# Substitutions in a nanobody paratope facing a proline-bearing helix of a thioesterase family protein

The most distinctive feature of this site is a proline, set in a helix among small greasy residues and a glutamate. The target is a thioesterase family protein from *Micromonospora humida*, and beside the helix runs a strand rich in arginine and glutamate. The binder is a nanobody, a single antibody domain whose loops (CDR1 to CDR3) and neighbouring framework make the contacts. The structures are computed models, and every verdict on binding comes from a predicted score for the interface, not from a measurement.

Target sequence: MAASGAASDPAGAAGAGQGRRVEGERTRVVREDDCATRWGNEGLMVLSTPAMLGLMEQTCVEVLAPVLSSGEMTVGVGVTLTHAAAAGRGEPVTYRVALTVAGRDVEVDFTVVGPTGTVLGHGSHRRRIVDRAAFLRRLAPPTG

Starting nanobody sequence: EVQLVESGGGLVQAGGSLRLSCVASGITDEDRILAWYRQPPGNERDWVATIGEGLKSYADSVKGRFTVSRDNAKNTLYLQMNSLEPEDTATYYCWDFRGNIWGQGTLVTVSS

Backbone model:
């Protein structure tokens, strides 16, 4: 019903206060497309470093979405990652993220764990809150 | 097109439990991100919990007391609320991230 627009925006980022903390996690089975073979290590069916990073980033985006104002998104601006252990195709992997939102900056601490709690990776990540429409307009192809 | 309809709200004593439902018609992908929000009387709408494929996230104020779940066969999102406190009194909404679509809300009143 149109009355749902009375709040117009997700309320979570109102006054994106100093140090607002958000936590979340995603558990995903390692798929073939997540494996090192996709990145040139033929036949190596373990979770690749790029996929670990991408799935962590995706988790951040999804955990943040409810706490942003309407029309906002985040873009990645930095990352550190230690890839400490392997996980094979078919293993469930959990991407845990802890985010602190201050103004337009988001600081992330993350840990990636296997089914028994083994740390597969960890690190930090920075994201910045931007206006989606404005950001996409700057990327629009020139008229031709 | 996605439509969201919440139900299950009502009056409950402090310490009690309620389960809210949100029927999400028009959702065909199991990795769709859905969320619960609440708007306490006289306050802004605030995020409560999020669910996606393998993804769960909870606001600090409800962590350990509320559980979000989904039954894809019924296209229904649930919020199980335990150990309710008067501060949980609010209108509860479900929200579809991809479509940016809100439900109408269901009122929960927790009496002390």
């Amino acid at each position: 019903m149109a009355a749902s627009g009375a709040a117009s925006d997700p309320a979570g980022a109102a006054g994106a206060g100093q140090g607002r903390r958000v936590e979340g996690e995603r558990t995903r089975v390692v798929r073939e497309d997540d494996c090192a073979t996709r990145w040139g290590n033929e036949g190596l069916m373990v979770l690749s470093t790029p996929a670990m990073l991408g799935l962590m980033e995706q988790t951040c985006v999804e955990v943040l979405a409810p706490v942003l104002s309407s029309g906002e998104m985040t873009v990645g601006v930095g990352v550190t990652l230690t890839h400490a252990a392997a996980a094979g195709r078919g293993e469930p992997v959990t991407y845990r993220v802890a985010l602190t939102v201050a103004g337009r900056d988001v600081e992330v601490d993350f840990t990636v764990v296997g089914p028994t709690g083994t740390v597969l990776g960890h690190g930090s990540h920075r994201r910045r809150i931007v206006d989606r429409a404005a950001f996409l307009r700057r990327l629009a192809p020139p008229t031709g | 097109e996605v439509q969201l309809v919440e139900s299950g709200g009502g009056l409950v004593q402090a310490g009690g439990s309620l389960r809210l439902s949100c029927v999400a018609s028009g959702i065909t992908d199991e990795d769709r991100i859905l969320a619960w929000y609440r708007q306490p009387p006289g306050n802004e709408r605030d995020w409560v919990a999020t669910i996606g494929e393998g993804l769960k996230s909870y606001a600090d104020s409800v962590k350990g007391r509320f559980t979000v779940s989904r039954d894809n066969a019924k296209n229904t999102l649930y919020l199980q609320m335990n150990s309710l406190e008067p501060e949980d009194t609010a209108t509860y909404y479900c929200w579809d991230f991809r479509g940016n679509i809100w439900g109408q809300g269901t009122l929960v009143t927790v009496s002390s």

Residues are numbered sequentially along each chain, not by an antibody scheme.

The proline is the target's P66. In the starting model, the binder's framework residues Y37 and W47 and its CDR2 residue T50 rested against it, and Y37 also hydrogen-bonded to its backbone. The binder's CDR2 ran along the target strand, with G54 and K56 forming backbone-to-backbone hydrogen bonds to T27 and E25. L55 lay against the target's R26 and E62, I33 of CDR1 against E62, and F97 of CDR3 against A65. E53 formed a salt bridge with the target's R31, and K63 formed one with E23.

## Step 1: G54→L/S57→F

This step combined two CDR2 substitutions in the starting design, G54→L and S57→F. The variant was predicted to bind far more weakly, and the starting design was kept. G54 had shared a backbone hydrogen bond with the target's T27, while the side chain of S57 had hydrogen-bonded to the backbone of E23 and touched V63. The model no longer placed the variant with confidence, so its new contacts are unknown. Both replacements are much bulkier, and crowding against the target is a likely reason, though the two effects cannot be separated.

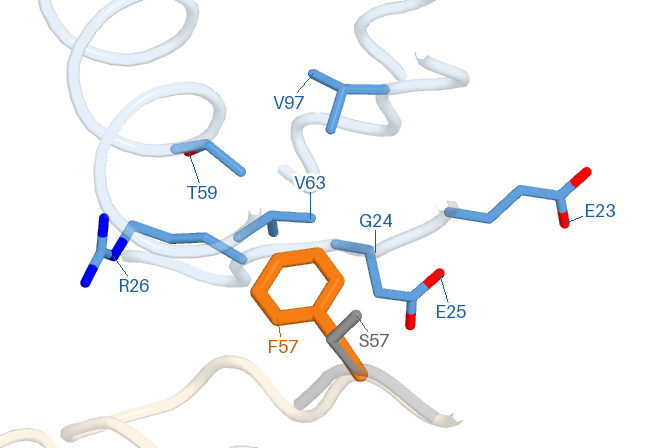
Close-up of S57→F laid onto the earlier design's pose, near the target's E23, R26 and V63, with the old side chain gray, the new one orange and the target's residues blue. Here and below, any dashes link polar atoms that lie close in one sampled model; the text goes by what most predictions agree on, which may be fewer bonds.

## Step 2: T50→P/L55→V/F97→Y

Two CDR2 positions and one in CDR3 changed together here: T50→P, L55→V and F97→Y. Predicted affinity was far lower, and the starting design stayed the best design so far. The original T50 touched the target's P66, L55 covered R26 and E62, and F97 sat against A65. No reliable placement emerged for the variant. Valine is smaller than leucine and may have covered less of the target, but any of the three substitutions could have been responsible.

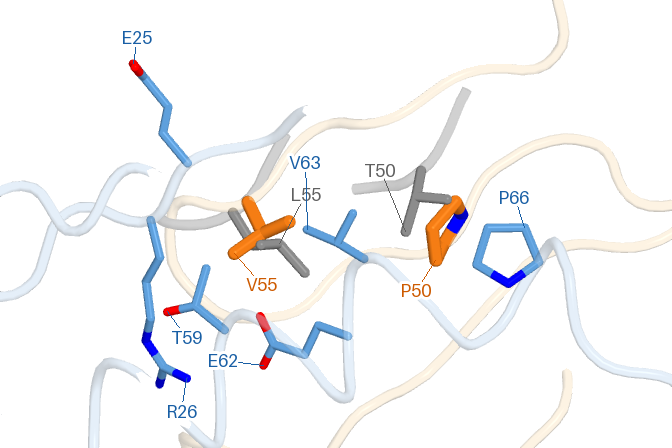
Close-up of L55→V and T50→P near the target's R26, E62 and P66.

## Step 3: G54→H/L55→I/Y58→I

Three CDR2 substitutions were tested at once: G54→H, L55→I and Y58→I. The outcome was a much weaker predicted interface, so none was carried forward. G54 had paired with T27 of the target through backbone atoms, L55 had covered R26 and E62, and Y58 had made only marginal contact with E23. The variant's position on the target was left uncertain. Histidine puts a sizeable side chain where glycine had none, which may have disturbed the fit, but the step does not isolate it.

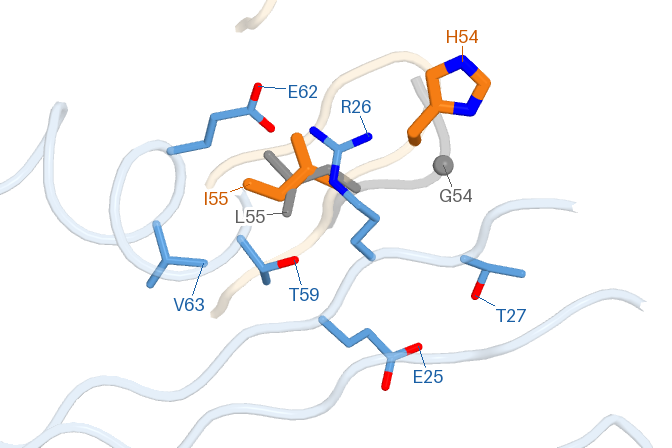
Close-up of L55→I and G54→H near the target's R26, T27 and E62.

## Step 4: L55→Y

A single substitution, L55→Y, was made in CDR2 of the starting design. It was predicted to bind far more weakly and was set aside. The leucine had rested on the target's R26 and E62; with tyrosine, the model gave no trustworthy arrangement. Because nothing else changed, the loss belongs to this residue. Tyrosine is larger and carries a polar hydroxyl, and probably does not fit the space that leucine filled.

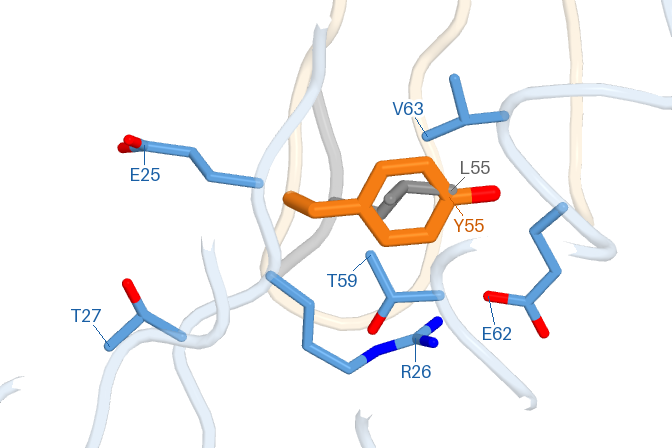
Close-up of L55→Y laid onto the earlier design's pose, near the target's R26, T59 and E62.

## Step 5: L55→H/Y58→K

Here L55→H was paired with Y58→K, again within CDR2. Predicted affinity fell sharply, leaving the starting design in place. L55 had supplied greasy contact with the target's R26 and E62, while Y58 had only grazed E23. How the variant would sit could not be modelled with confidence. Histidine is more polar than leucine and may have given poorer cover. The old contacts do not explain any harm from lysine, whose positive charge might have been expected to suit E23.

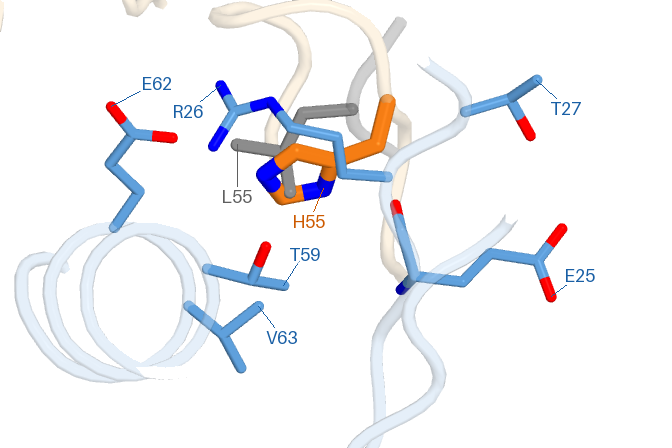
Close-up of L55→H laid onto the earlier design's pose, near the target's R26, T59 and E62.

## Step 6: L55→F/S57→G

The next pair in CDR2 was L55→F and S57→G. This variant, too, was predicted to bind much more weakly, and the starting design remained the reference. L55 had lain against R26 and E62 of the target; S57 had hydrogen-bonded through its side chain to the backbone of E23 and touched V63. The variant's pose was not dependable. Glycine has no side chain with which to keep the V63 contact, which may have contributed, alongside the larger ring at position 55.

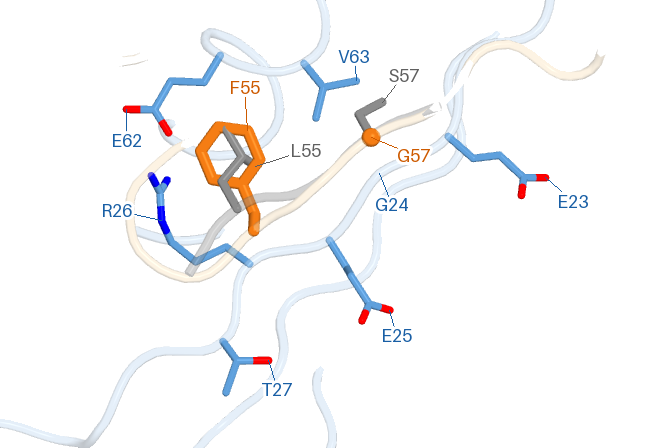
Close-up of L55→F and S57→G laid onto the earlier design's pose, near the target's E23, R26 and V63.

## Step 7: E53→D/S57→A

Step 7 put E53→D and S57→A into CDR2 of the starting design. The result was predicted to bind more tightly, and both substitutions were carried forward. The backbone of residue 53 kept its hydrogen bond to the target's R26, but the acidic side chain now formed its salt bridge with R26 instead of R31, and lay close to the like-charged E62. A57 gave up the serine's hydrogen bond to E23 yet kept contact with V63. The whole pose shifted: Y58 gained a backbone-to-backbone hydrogen bond with E23, and K63 also came to rest against E23. These gains may have outweighed the lost serine bond, but the two substitutions cannot be credited separately.

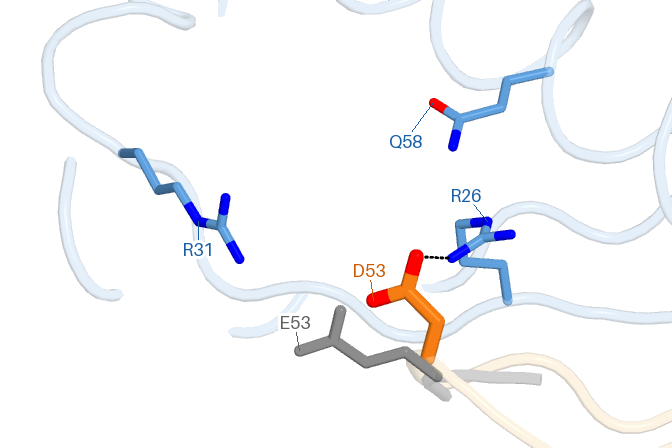
Close-up of E53→D near the target's R26, R31 and Q58.

## Step 8: T50→R

One CDR2 substitution, T50→R, was made in the best design so far, which now carried D53 and A57. The variant was predicted to bind far more weakly and was not kept. In the shifted pose T50 only brushed the target's P66; with arginine, no pose could be relied on. This was a lone substitution, so the drop can be assigned to it. A long, charged side chain is probably a poor match for a small space beside a proline.

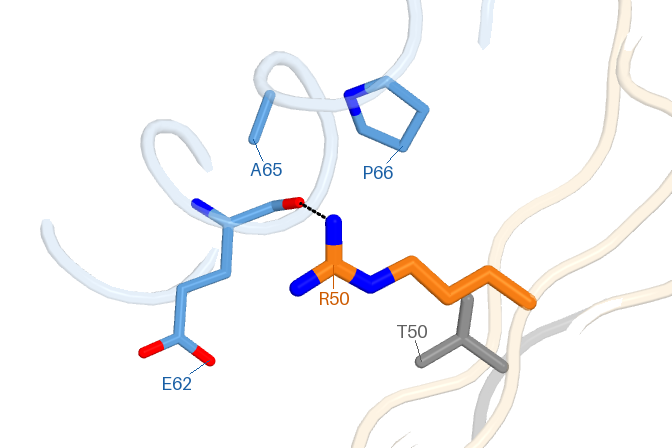
Close-up of T50→R near the target's E62, A65 and P66.

## Step 9: D53→L

This step replaced the newly acquired aspartate in CDR2, D53→L. Predicted affinity dropped by a large margin, and D53 was retained. The aspartate had formed a salt bridge with the target's R26, and its backbone had hydrogen-bonded to the same residue, although E62 lay close with a like charge. The leucine variant had no well-defined placement. Leucine cannot pair with a positive charge, which may explain the loss even though it also removes the repulsion from E62.

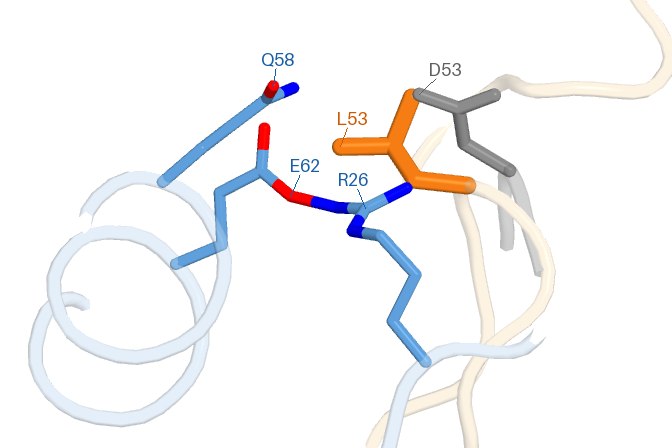
Close-up of D53→L laid onto the earlier design's pose, near the target's R26, Q58 and E62.

## Step 10: I33→T/D53→L/L55→N

I33→T in CDR1 was joined by D53→L and L55→N in CDR2. The triple variant was predicted to bind far more weakly, so the best design so far was unchanged. I33 had touched the target's E62, D53 had paired with R26, and L55 had covered both of those target residues. Once more the model was unsure of the binding position. D53→L had already brought a large predicted loss alone and might account for this one; the step says little about I33→T or L55→N.

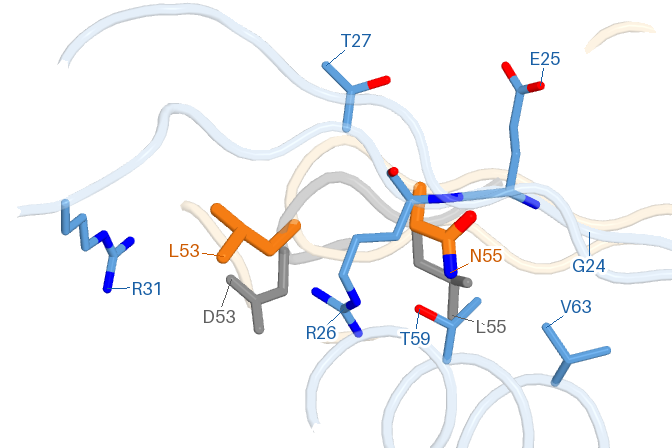
Close-up of L55→N and D53→L laid onto the earlier design's pose, near the target's R26, R31 and T59.

## Step 11: L55→V/K56→Q

Two adjacent CDR2 residues changed, L55→V and K56→Q. Predicted binding became much weaker, and neither was adopted. L55 had rested on R26 and E62 of the target, and K56 had exchanged a backbone hydrogen bond with E25. The variant could not be positioned with certainty. The smaller valine may have left part of the target uncovered, but the effect of glutamine was not separated from it.

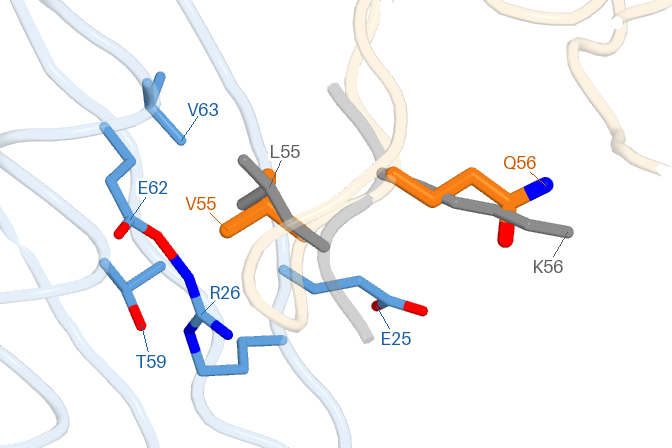
Close-up of L55→V and K56→Q laid onto the earlier design's pose, near the target's E25, R26 and E62.

## Step 12: G54→A/K56→L

G54→A and K56→L were introduced together, on either side of L55. The pair was predicted to bind far more weakly and was dropped. Both original residues had met the target strand through backbone-to-backbone hydrogen bonds, G54 with T27 and K56 with E25. The modelled arrangement of the variant was not secure. Even alanine's small side chain may be unwelcome where glycine had none, although K56→L could equally have played a part.

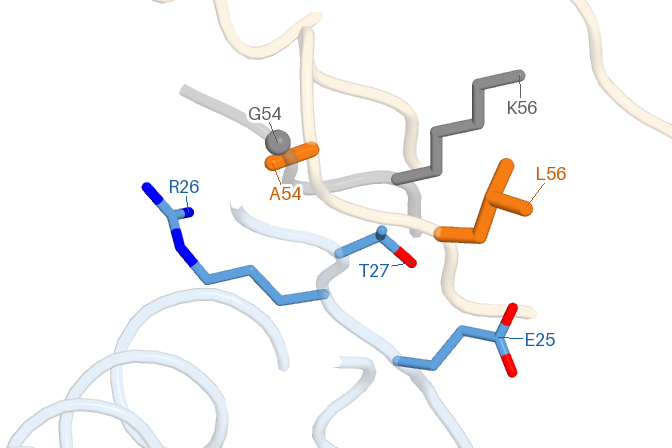
Close-up of G54→A and K56→L near the target's E25, R26 and T27.

## Step 13: G54→Q/L55→Y/F97→I

This combination placed G54→Q and L55→Y in CDR2 and F97→I in CDR3. Its predicted affinity was far lower, and the best design so far stood. The replaced residues had met T27 by a backbone hydrogen bond (G54), covered R26 and E62 (L55) and touched A65 (F97), all on the target. The variant lacked a convincing pose. L55→Y had been enough for a large predicted loss in the starting design, so the other two substitutions cannot be judged here.

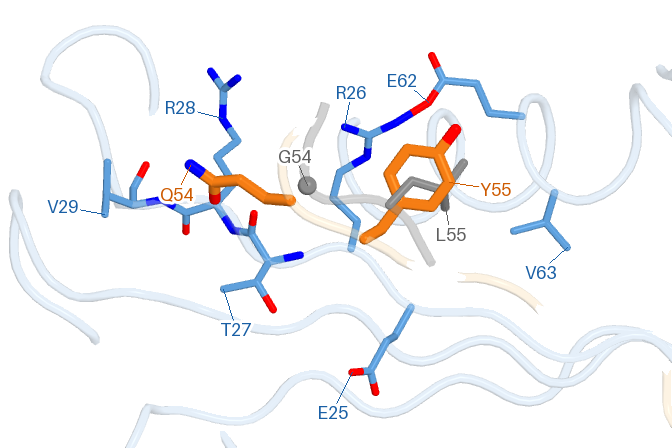
Close-up of L55→Y and G54→Q laid onto the earlier design's pose, near the target's R26, T27 and E62.

## Step 14: L55→I

L55→I was tested by itself in CDR2. The isoleucine variant was predicted to bind much more weakly, and L55 was kept. The leucine had covered the target's R26 and E62, while the variant's placement was too uncertain to read contacts from. Isoleucine has the same size and greasy character as leucine but branches differently, so the shape of the side chain, and not only its polarity, probably matters here.

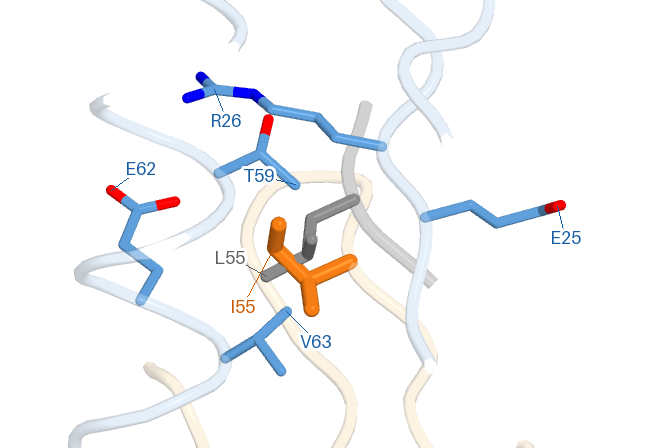
Close-up of L55→I near the target's R26, T59 and E62.

## Step 15: I33→L

The same two residue types were exchanged the other way round in CDR1, I33→L. This variant was predicted to bind more tightly and became the best design so far. L33 still rested against the target's E62, as isoleucine had. Elsewhere, F97 gained contact with P66. As the only substitution, I33→L can be credited with the gain; leucine's different shape may have allowed a slightly better fit, though the contact at position 33 itself looked much the same.

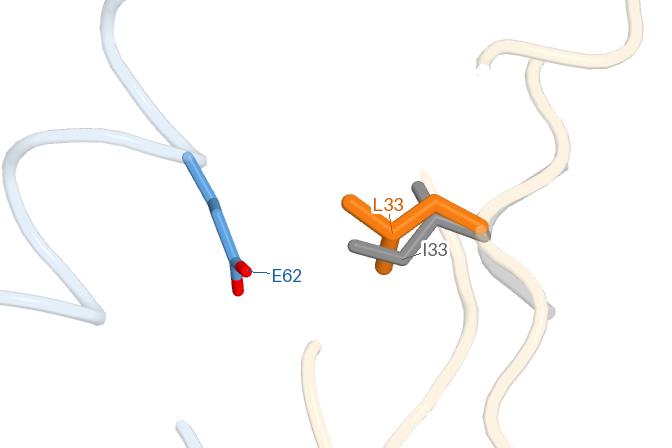
Close-up of I33→L near the target's E62, with the old binder laid onto the new pose.

## Step 16: L55→K/N100→K

Two lysines were introduced, L55→K in CDR2 and N100→K in CDR3. The double variant was predicted to bind far more weakly, so L55 and N100 stayed. L55 had covered R26 and E62 of the target; N100 had made only faint contact with G5, A7 and S8. No firm pose was obtained. A positive charge at position 55 would lie near the target's R26, and repulsion is a plausible cause, but the contribution of N100→K is unknown.

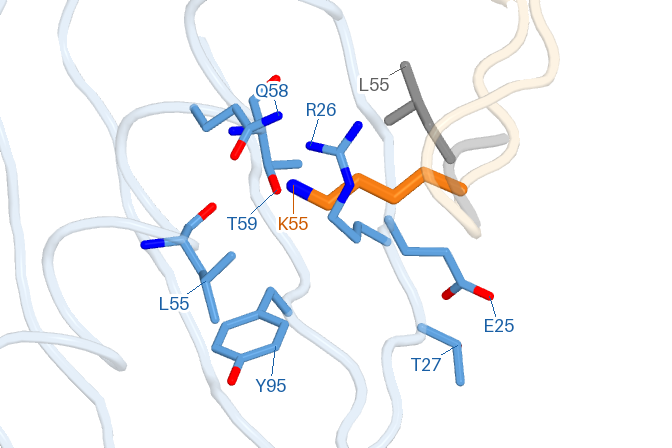
Close-up of L55→K laid onto the earlier design's pose, near the target's R26, Q58 and T59.

## Step 17: D31→N/K56→T

D31→N in CDR1 was combined with K56→T in CDR2. Predicted affinity was essentially unchanged, and the substitutions were not carried forward. Residue 31 had no steady contact with the target before or after. T56 kept the backbone-to-backbone hydrogen bond with E25 that K56 had made. Since that bond does not depend on the side chain, its survival fits the neutral result.

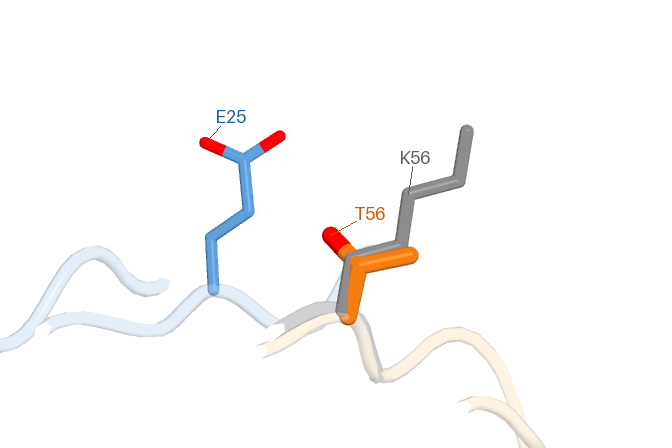
Close-up of K56→T near the target's E25.

## Step 18: L34→M/K56→R/F97→K

One substitution was made in each loop: L34→M in CDR1, K56→R in CDR2 and F97→K in CDR3. Together they were predicted to bind more tightly than the best design so far, and all three were retained. Residue 34 had no steady target contact in either form, and R56 preserved the backbone hydrogen bond with E25. K97 lay against A65, where F97 had touched P66. The pose shifted, and Y37 and T50 took up contact with P66, Y37 also hydrogen-bonding to its backbone. D53 lost its salt bridge with R26 but also its closeness to E62. The renewed contacts at P66 may have helped; no single substitution can be credited.

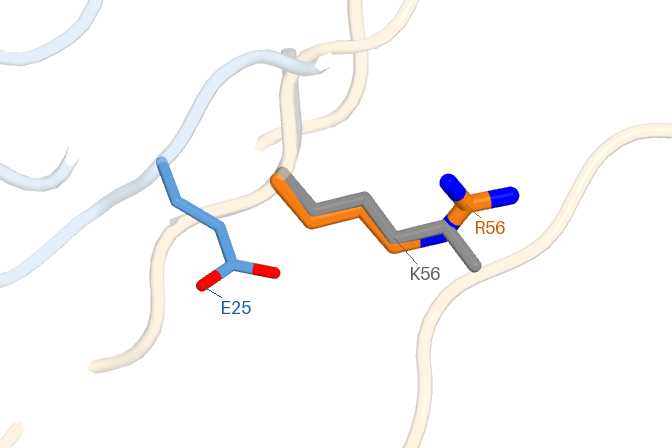
Close-up of K56→R near the target's E25, with the old binder laid onto the new pose.

## The final design

The overall best design was the product of step 18. It carried I33→L/L34→M/E53→D/K56→R/S57→A/F97→K and was predicted to bind far more tightly than the starting nanobody.

Final nanobody sequence: EVQLVESGGGLVQAGGSLRLSCVASGITDEDRLMAWYRQPPGNERDWVATIGDGLRAYADSVKGRFTVSRDNAKNTLYLQMNSLEPEDTATYYCWDKRGNIWGQGTLVTVSS

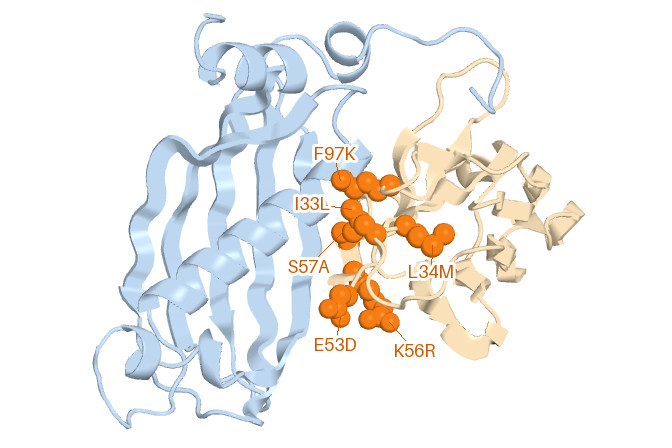
The whole final complex, with the target pale blue, the binder pale orange and the side chains that differ from the start shown as orange spheres.

## What this target wants from a binder

The predictions favored a binder that covers P66 and runs its CDR2 along the target strand from E23 to T27. In the final model, Y37, W47, T50, A35 and W95 of the binder gathered around P66, a mostly greasy and aromatic set that suits a proline. T50 is best left small and uncharged, since arginine there brought a large predicted loss by itself.

L55 was the most demanding position. Tyrosine and isoleucine each failed alone, and every combination that replaced this leucine was also predicted to be far weaker. Leucine is the side chain to keep, and a merely similar one should not be assumed to serve. At position 33, by contrast, leucine was predicted to improve on isoleucine against E62.

Position 53 favored an acid near the target's R26. Aspartate came in with a predicted gain, though alongside S57→A, and replacing it with leucine was costly. The salt bridge itself may not be essential, because it was absent from the final model. G54 is safest as glycine: every variant that changed it was predicted to be far weaker, although none tested it alone. Position 57 probably wants something small, as alanine appeared in an improved design while phenylalanine and glycine appeared only in failed combinations.

Position 56 appeared more tolerant, since its link to E25 runs through the backbone; threonine came with no predicted change and arginine with a gain, each in company. Position 97 did not require an aromatic ring, because lysine was accepted there in a better design. The predictions advise most strongly against altering L55, placing a large charged side chain at position 50, or giving up the acid at position 53.